The chemical problem at this site is how to cover a β-sheet face of mixed character. Isoleucine, valine and methionine side chains sit among threonines and tyrosines, with charged residues and proline-rich loops alongside, so a binder has to bury hydrophobic surface without stranding polar groups. The target is a pyridoxamine 5'-phosphate oxidase N-terminal domain-containing protein from Mycobacteriaceae.

Target sequence: MASNVDFNRLAEKLLGYDYAYLITVDAENRPHPVPVMPTLDGKIVRIGALGGRRSRANLARSSEVTVMWPPPVPGGYTVIVDGTAEVSDAGELAAVAISATRAVLIWVATPESPGETPCYSDCVDLKLTAQEA

The starting minibinder, 94 residues long: GDYGPEFLADVMDRFISRDYLKYFFNMGDFFFKRARSAKSPRRQRRAEAIFVIAFAHYLRQTAKIDNIDFFAQVLADARILEFFFRFLRRRARH

The predicted pose of the binder on its target:
Amino acid sequence: MASNVDFNRLAEKLLGYDYAYLITVDAENRPHPVPVMPTLDGKIVRIGALGGRRSRANLARSSEVTVMWPPPVPGGYTVIVDGTAEVSDAGELAAVAISATRAVLIWVATPESPGETPCYSDCVDLKLTAQEA
Amino acid sequence: GDYGPEFLADVMDRFISRDYLKYFFNMGDFFFKRARSAKSPRRQRRAEAIFVIAFAHYLRQTAKIDNIDFFAQVLADARILEFFFRFLRRRARH
């Protein structure tokens, strides 16, 4: 079942977040995360300058990627976007445009944000609401 | 390189204080279930990497361990990740 991403909520949530990790998978089925500074341009997550040869080789094999923004402070939510990447070759650096297919916020209890019994984790899907704004 | 299962076990021994063990299991149980529900091996591996990065990032923020790329590469190996989950489940059964 295809999921619709609520890009307004995603954009609002990403205010205050810093860097992210672009996660690709290599030929031996190993994940390869690299730090990136993406921006959200409408429905597209953009990475303006991707220089790593391993990440670019992985994208040439498979366009499926995950972008993960860790929380800026301990105990916050992690923002996770799954999507499909298109690479614009620019020589030494590649521009990557990711069409988001799923976005989710994940919180897991830590000493800084311990939760209360029985709630020690949370998973919030960023889906299009019935009242589209 | 030198960041094999013995190194991972050593890092986890330093992190097994009672204050962190509970939260490590909460985090692992949640993310491990998400990874196991993935519809493809590539998606599963990315989901496993999310757990590793989330945990490593948390350690960086609180315990001054700043090697998040290493954790993402080594702990995302399915054999090493399964070893850690089996080990932690044995210790947490009580």

Nothing here is measured in a lab: both the structures and the effects are computed predictions. At the start, binder helix 2 lies against target Ile106 and the Ala109 to Pro111 loop, while helix 3 crosses the sheet over target Ile23, Met68 and Ile80. Each round builds on the current lead and is compared with it.

## Round 1: positions 30, 54 and 58

Adding Phe30→Tyr/Ala54→Gly/Tyr58→Thr to the binder should make predicted binding weaker. In helix 2, Tyr30 keeps target Ile106 and Cys123 but loses Ser121. In helix 3, Thr58 only grazes target Thr110 and lacks the tyrosine's hydrogen bond to Glu112. Gly54, like the alanine, hardly reaches target Met68, and may loosen the helix. Any of these could contribute, and the starting design stays.

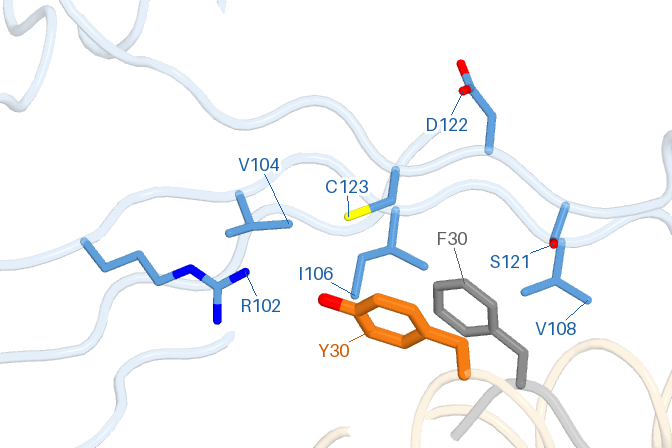
Phe30→Tyr near target Ile106, Ser121 and Cys123, with the old side chain gray, the new one orange and target residues blue. Each close-up shows one of several predicted models, with close polar atoms joined by dashes; only those that persist from model to model count as bonds in the text.

## Round 2: position 72

The short version for Ala72→Val: better binding is predicted. Ala72, in helix 4, has no steady contact, whereas valine packs against target Tyr21 and Pro33. Its extra methyl groups probably fill a gap beside those rings. Binder His57 and Asp69 also gain hydrogen bonds to target Tyr21, although those to the backbone of target Pro71 disappear. Val72 is carried forward.

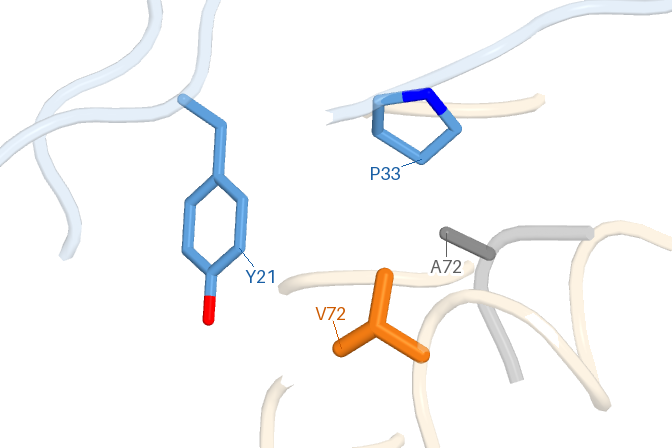
Ala72→Val beside target Tyr21 and Pro33.

## Round 3: positions 46, 62 and 69

Predicted binding to the target after Arg46→Lys/Thr62→Ile/Asp69→His: improved, tentatively. Lys46 still lies on target Ile23 and Val25, but gives up arginine's salt bridge to Glu64 and hydrogen bond to Thr66. Binder position 62 has no steady contact before or after. His69 keeps the aspartate's contact with target Pro35 and hydrogen bond to Tyr21, and adds packing against Tyr19. That ring contact is a plausible source of the gain, though it isn't isolated. All three replacements are kept.

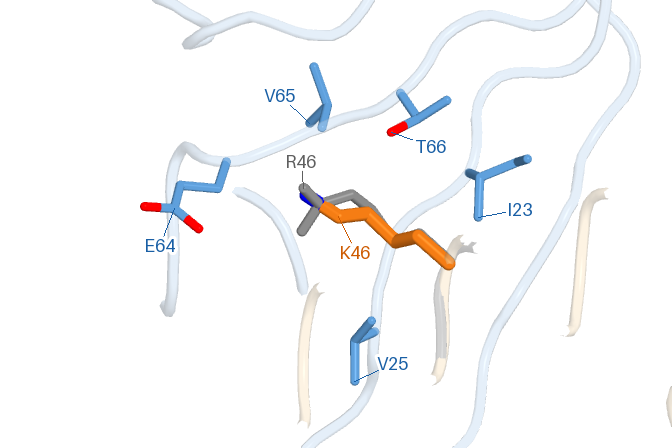
Arg46→Lys with target Ile23, Val25, Glu64 and Thr66.

## Round 4: positions 20 and 54

Adding Tyr20→Glu/Ala54→Gln should make modelled binding much tighter. Glu20 touches target Pro111, as the tyrosine does. Where Ala54 only brushes target Met68, Gln54 reaches a hydrogen bond with Thr78, perhaps satisfying a hydroxyl in otherwise greasy surroundings. Elsewhere, binder Tyr23 gains target Tyr120, binder Phe24 gains target Pro111, and binder Arg43 forms a salt bridge with target Glu64. The credit belongs to the pair, and both join the current lead.

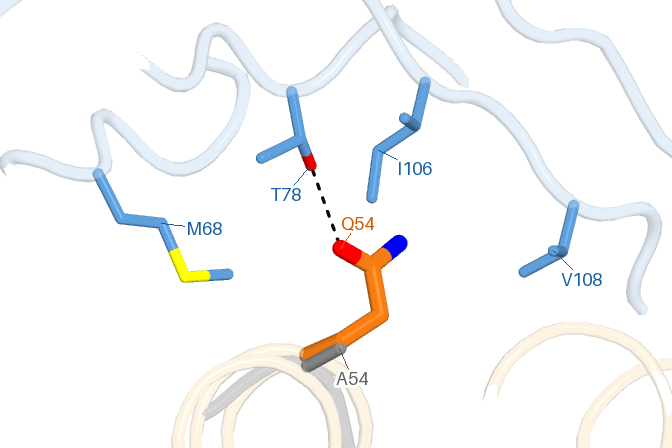
Ala54→Gln among target Met68, Thr78, Ile106 and Val108.

## Round 5: positions 27, 48 and 50

The short version for Met27→Gln/Glu48→Gln/Ile50→Phe: much worse binding is expected. Gln27 keeps target Val108 and adds a hydrogen bond to the Ala109 backbone, and Gln48 newly touches target Pro31. Ile50 sits on target Met68 and Ile80, while phenylalanine leaves Ile80 and spreads to Thr78, Ile106 and Val108. The binder shifts, which suggests that the ring is too bulky here despite its added contacts. Nothing is kept.

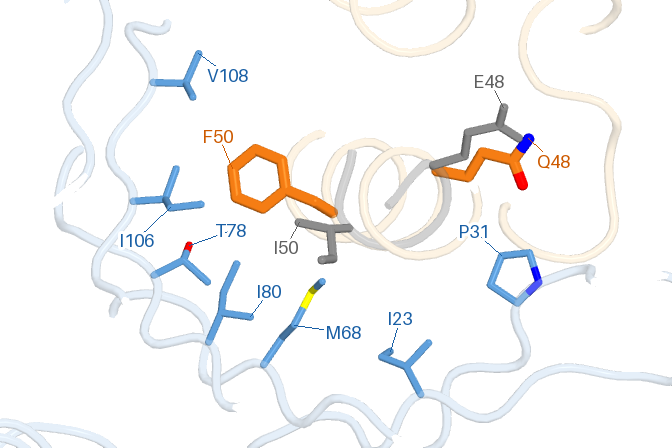
Ile50→Phe and Glu48→Gln with target Pro31, Met68, Thr78, Ile80 and Ile106.

## Round 6: positions 20, 30 and 53

Computed binding after Glu20→Asp/Phe30→Ile/Ile53→Val: sharply reduced. Asp20 still meets target Pro111. Ile30 retains target Val108 and Ser121 but loses the phenyl ring's reach to Ile106 and Cys123. Val53 holds target Tyr21 and Met68 but loses Ile23. Smaller side chains probably leave the sheet underpacked beneath both helices, and the current lead stands.

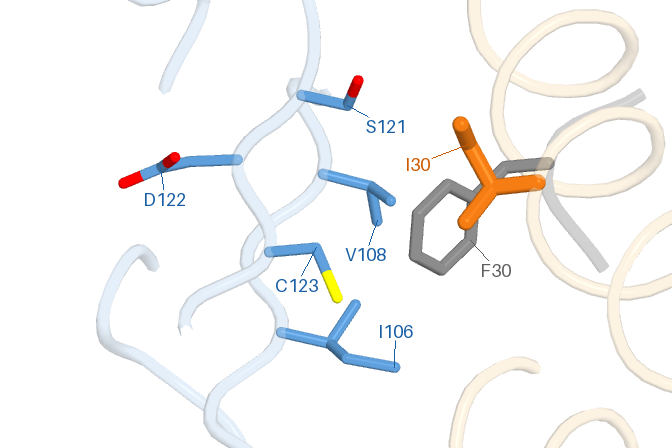
Phe30→Ile near target Ile106, Val108, Ser121 and Cys123.

## Round 7: positions 20, 43 and 69

Adding Glu20→Leu/Arg43→Glu/His69→Val is predicted to make binding much weaker. Leu20 keeps target Pro111, and Val69 stays against target Tyr19 and Pro35 without the hydrogen bond to Tyr21. At binder position 43, a salt bridge with target Glu64 becomes a close pairing of negative charges. Repulsion is the natural suspect, although the other replacements may share the blame. The set is dropped.

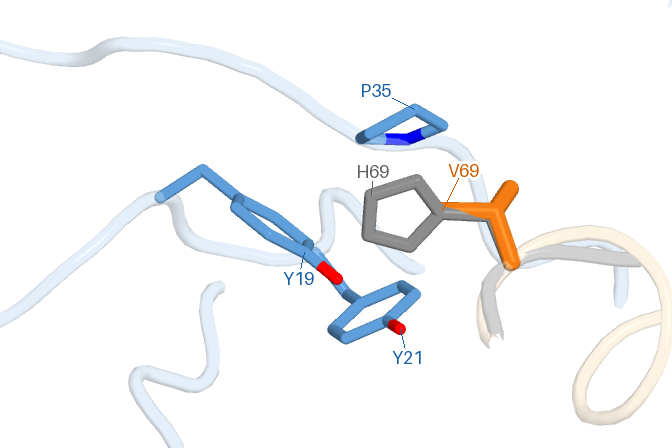
His69→Val beside target Tyr19, Tyr21 and Pro35.

## Round 8: positions 50 and 61

The short version for Ile50→Phe/Gln61→His: much worse predicted binding. This time Phe50 keeps target Met68 and Ile80 while reaching Thr78, Ile106 and Val108. However, binder Arg43 loses its salt bridge, and binder Asn26 loses its hydrogen bond to the backbone of target Tyr120. His61 gives up target Pro74 and only skims Glu112. Making room for the phenyl ring seems to disturb contacts elsewhere, and neither replacement is kept.

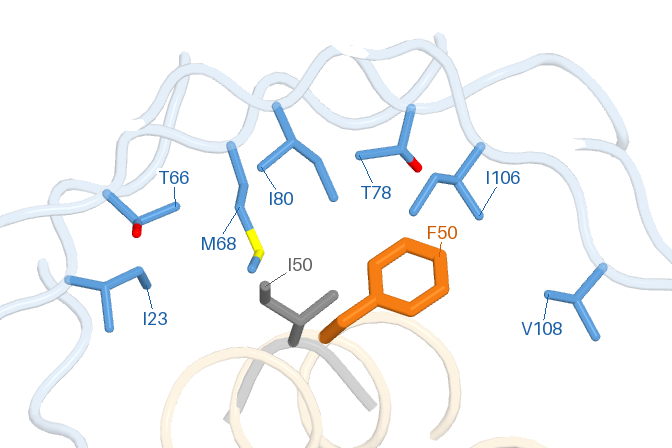
Ile50→Phe among target Met68, Thr78, Ile80, Ile106 and Val108.

## Round 9: positions 23, 31 and 42

Modelled binding after Tyr23→Phe/Phe31→Leu/Arg42→Ile: greatly reduced. Phe23 keeps the tyrosine's loop contacts. Leu31 loses the ring's hold on target Ile106 and Val108, merely grazing Cys119 and Ser121. Ile42 touches target Glu64 but loses Val25 and the hydrogen bonds to Ser62 and the Glu64 backbone. The binder moves, possibly because helix 2 has lost an aromatic anchor. The current lead is unchanged.

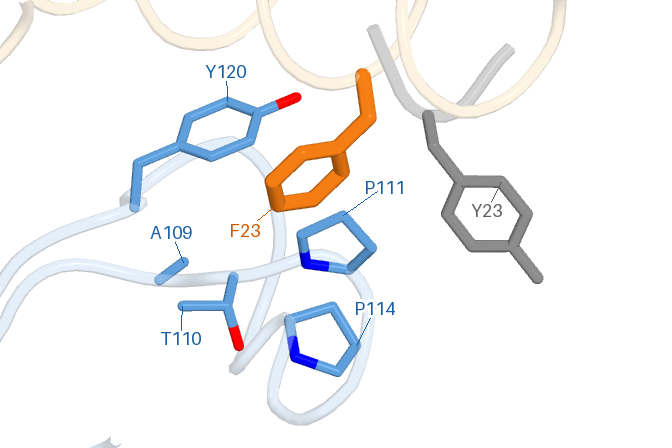
Tyr23→Phe near target Ala109, Thr110, Pro111, Pro114 and Tyr120, with the old binder laid onto the new pose.

## Round 10: positions 42 and 61

Adding Arg42→Met/Gln61→His should leave predicted binding about the same. Met42 packs against target Val25 and Glu64 without arginine's hydrogen bonds, and His61 takes over the glutamine's contact with target Pro74. Neither is kept, but the result suggests that those hydrogen bonds are dispensable, and it points to Phe50 as the trouble in round 8.

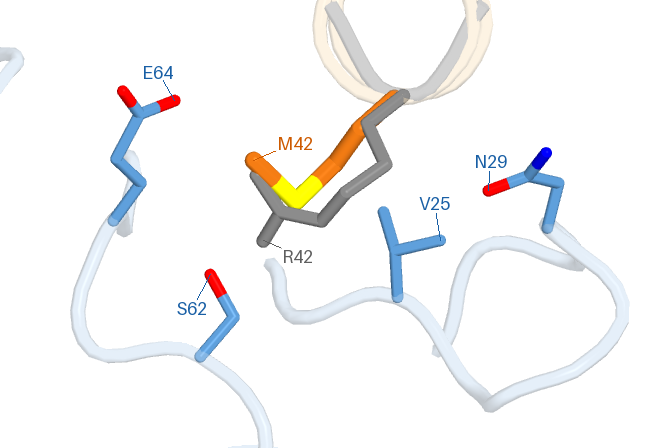
Arg42→Met with target Val25, Asn29, Ser62 and Glu64.

## Round 11: position 57

The short version for His57→Asn: much worse binding is expected. His57, in helix 3, nestles against target Tyr19, Tyr21 and Pro70 and hydrogen-bonds to Tyr21. Asparagine keeps target Pro70 and finds hydrogen bonds to Tyr19 and the Pro71 backbone, but no longer packs against either tyrosine. Since this replacement comes alone, it is good evidence that an amide's hydrogen bonds can't stand in for the ring. His57 stays.

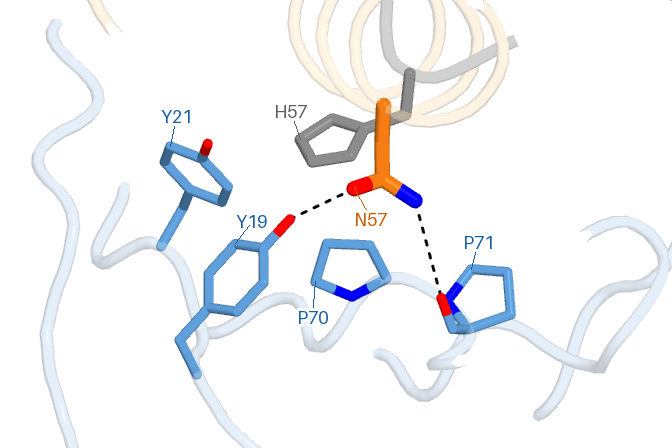
His57→Asn among target Tyr19, Tyr21, Pro70 and Pro71.

## Round 12: positions 46, 54 and 60

Predicted binding after Lys46→Leu/Gln54→Met/Arg60→His: reduced, tentatively. Leu46 touches more of the sheet than lysine does, including target Glu64 and Thr66. Met54 trades the hydrogen bond to target Thr78 for packing against Met68 and Ile106, and His60 loses a faint contact with target Tyr19. Covering polar groups with side chains that can't pair with them may be the cost. None is carried forward.

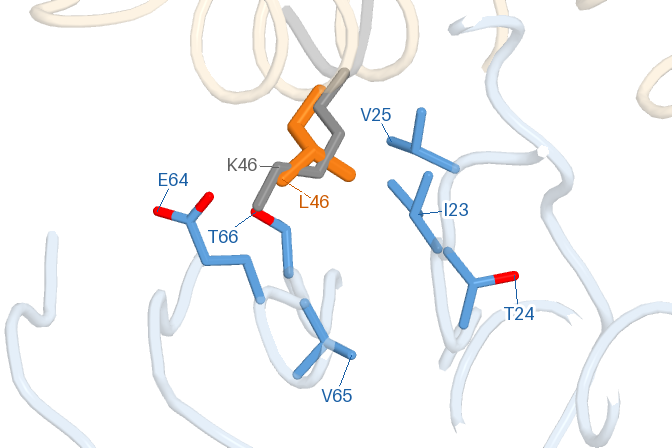
Lys46→Leu with target Ile23, Val25, Glu64 and Thr66.

## Round 13: position 24

Adding Phe24→Leu to the binder should make computed binding weaker. Phe24, in helix 2, rests on target Pro111, while leucine finds no steady partner. Aromatic faces pair well with proline rings, and this pairing may steady the whole loop, since binder Tyr58 also loses its packing and hydrogen bond with target Glu112. Phe24 is retained.

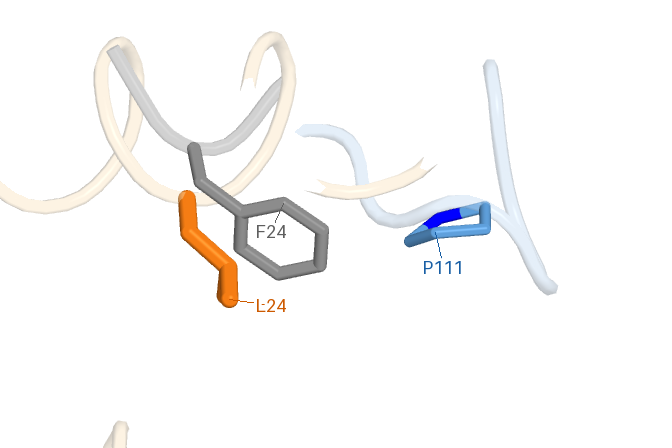
Phe24→Leu beside target Pro111.

## Round 14: positions 45, 46 and 69

The short version for Arg45→Glu/Lys46→Arg/His69→Val: likely no change in predicted binding. Glu45 keeps target Asn29. Arg46 regains the salt bridge to target Glu64 and hydrogen bond to Thr66, while Val69 holds target Pro35 but loses Tyr19 and Tyr21. Gains and losses may cancel, or each may be small. The current lead stays, and the tolerance of Val69 here strengthens the case against Glu43 in round 7.

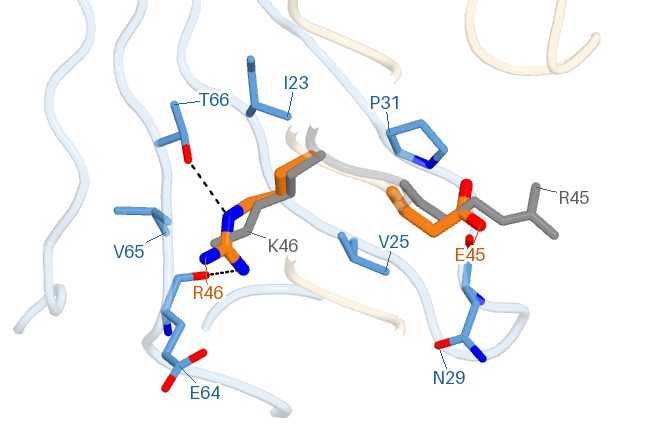
Lys46→Arg and Arg45→Glu with target Ile23, Val25, Asn29, Glu64 and Thr66.

## Round 15: position 49

Modelled binding after Ala49→Thr: unchanged, tentatively. Threonine keeps the alanine's contacts with target Ile23 and Pro31 and adds Pro33. There seems to be room for a slightly larger side chain here in helix 3, but no clear reward for it, so Ala49 remains.

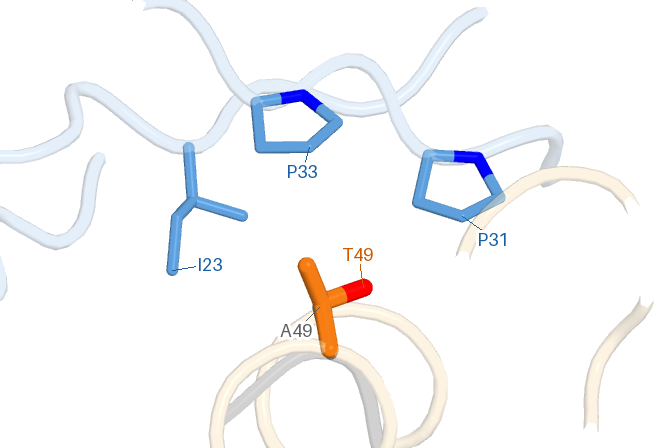
Ala49→Thr near target Ile23, Pro31 and Pro33.

## Round 16: positions 23 and 50

Adding Tyr23→Phe/Ile50→Phe is expected to make binding much weaker. Phe23 touches the same residues as the tyrosine. Phe50 again extends to target Thr78, Ile106 and Val108, while binder Phe30 loses target Ile106 and binder Asn26 loses target Tyr120. This fits the idea that the ring crowds helix 2, although a cost for the missing hydroxyl can't be excluded. Both are dropped.

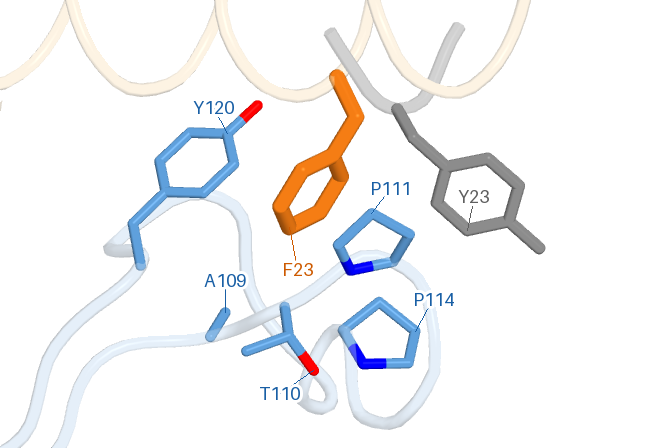
Tyr23→Phe beside target Pro111, Pro114 and Tyr120, with the old binder laid onto the new pose.

## Round 17: positions 23, 50 and 57

The short version for Tyr23→Phe/Ile50→Val/His57→Lys: much worse predicted binding. The variant can't be placed reliably on the target, so there are no new contacts to explain the result. Losing the His57 ring is a reasonable suspect after round 11, and valine may underfill the space over target Met68 and Ile80. Nothing is kept.

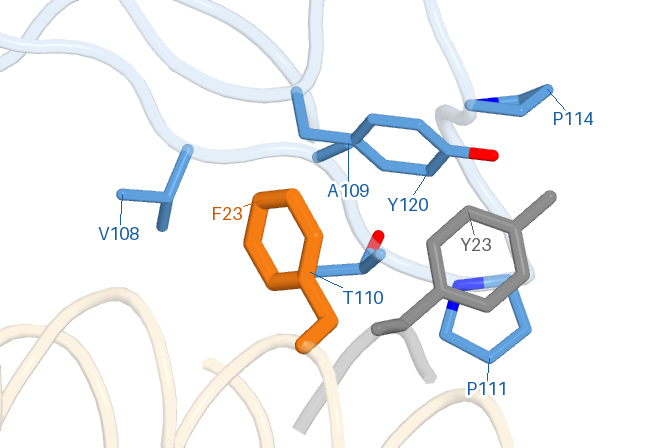
Tyr23→Phe near target Val108, Pro111, Pro114 and Tyr120, with the variant laid onto the earlier design's pose.

## The resulting design

The best design is the one from round 4, predicted to bind far better than the start. It carries Tyr20→Glu/Arg46→Lys/Ala54→Gln/Thr62→Ile/Asp69→His/Ala72→Val.

Final sequence: GDYGPEFLADVMDRFISRDELKYFFNMGDFFFKRARSAKSPRRQRKAEAIFVIQFAHYLRQIAKIDNIHFFVQVLADARILEFFFRFLRRRARH

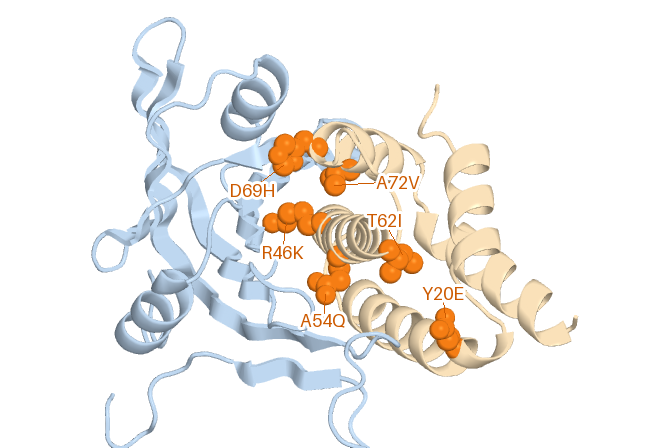
The whole final complex, with the target pale blue, the binder pale orange and side chains that differ from the start as orange spheres.

## What this target wants

In binder helix 2, the predictions favor aromatic rings: Phe30 and Phe31 over target Ile106 and Val108, and Tyr23 and Phe24 against target Pro111. Of these, only Phe24 is tested alone.

In helix 3, they favor medium-sized aliphatic side chains, Ile50 and Ile53, around target Met68, with matched polar groups nearby. Binder Gln54 pairs with target Thr78, binder Tyr58 with target Glu112, and binder Arg43 with target Glu64. Target Tyr19 and Tyr21 are best served by a ring that can also hydrogen-bond, binder His57, with helix 4 supplying a small hydrophobe at 72 and, less certainly, histidine at 69.

Binder positions 42, 45, 49 and 61 appear to allow some variation. The predictions argue against phenylalanine at 50, an acid at 43, smaller side chains in place of the helix 2 phenylalanines, and loss of the ring at 57.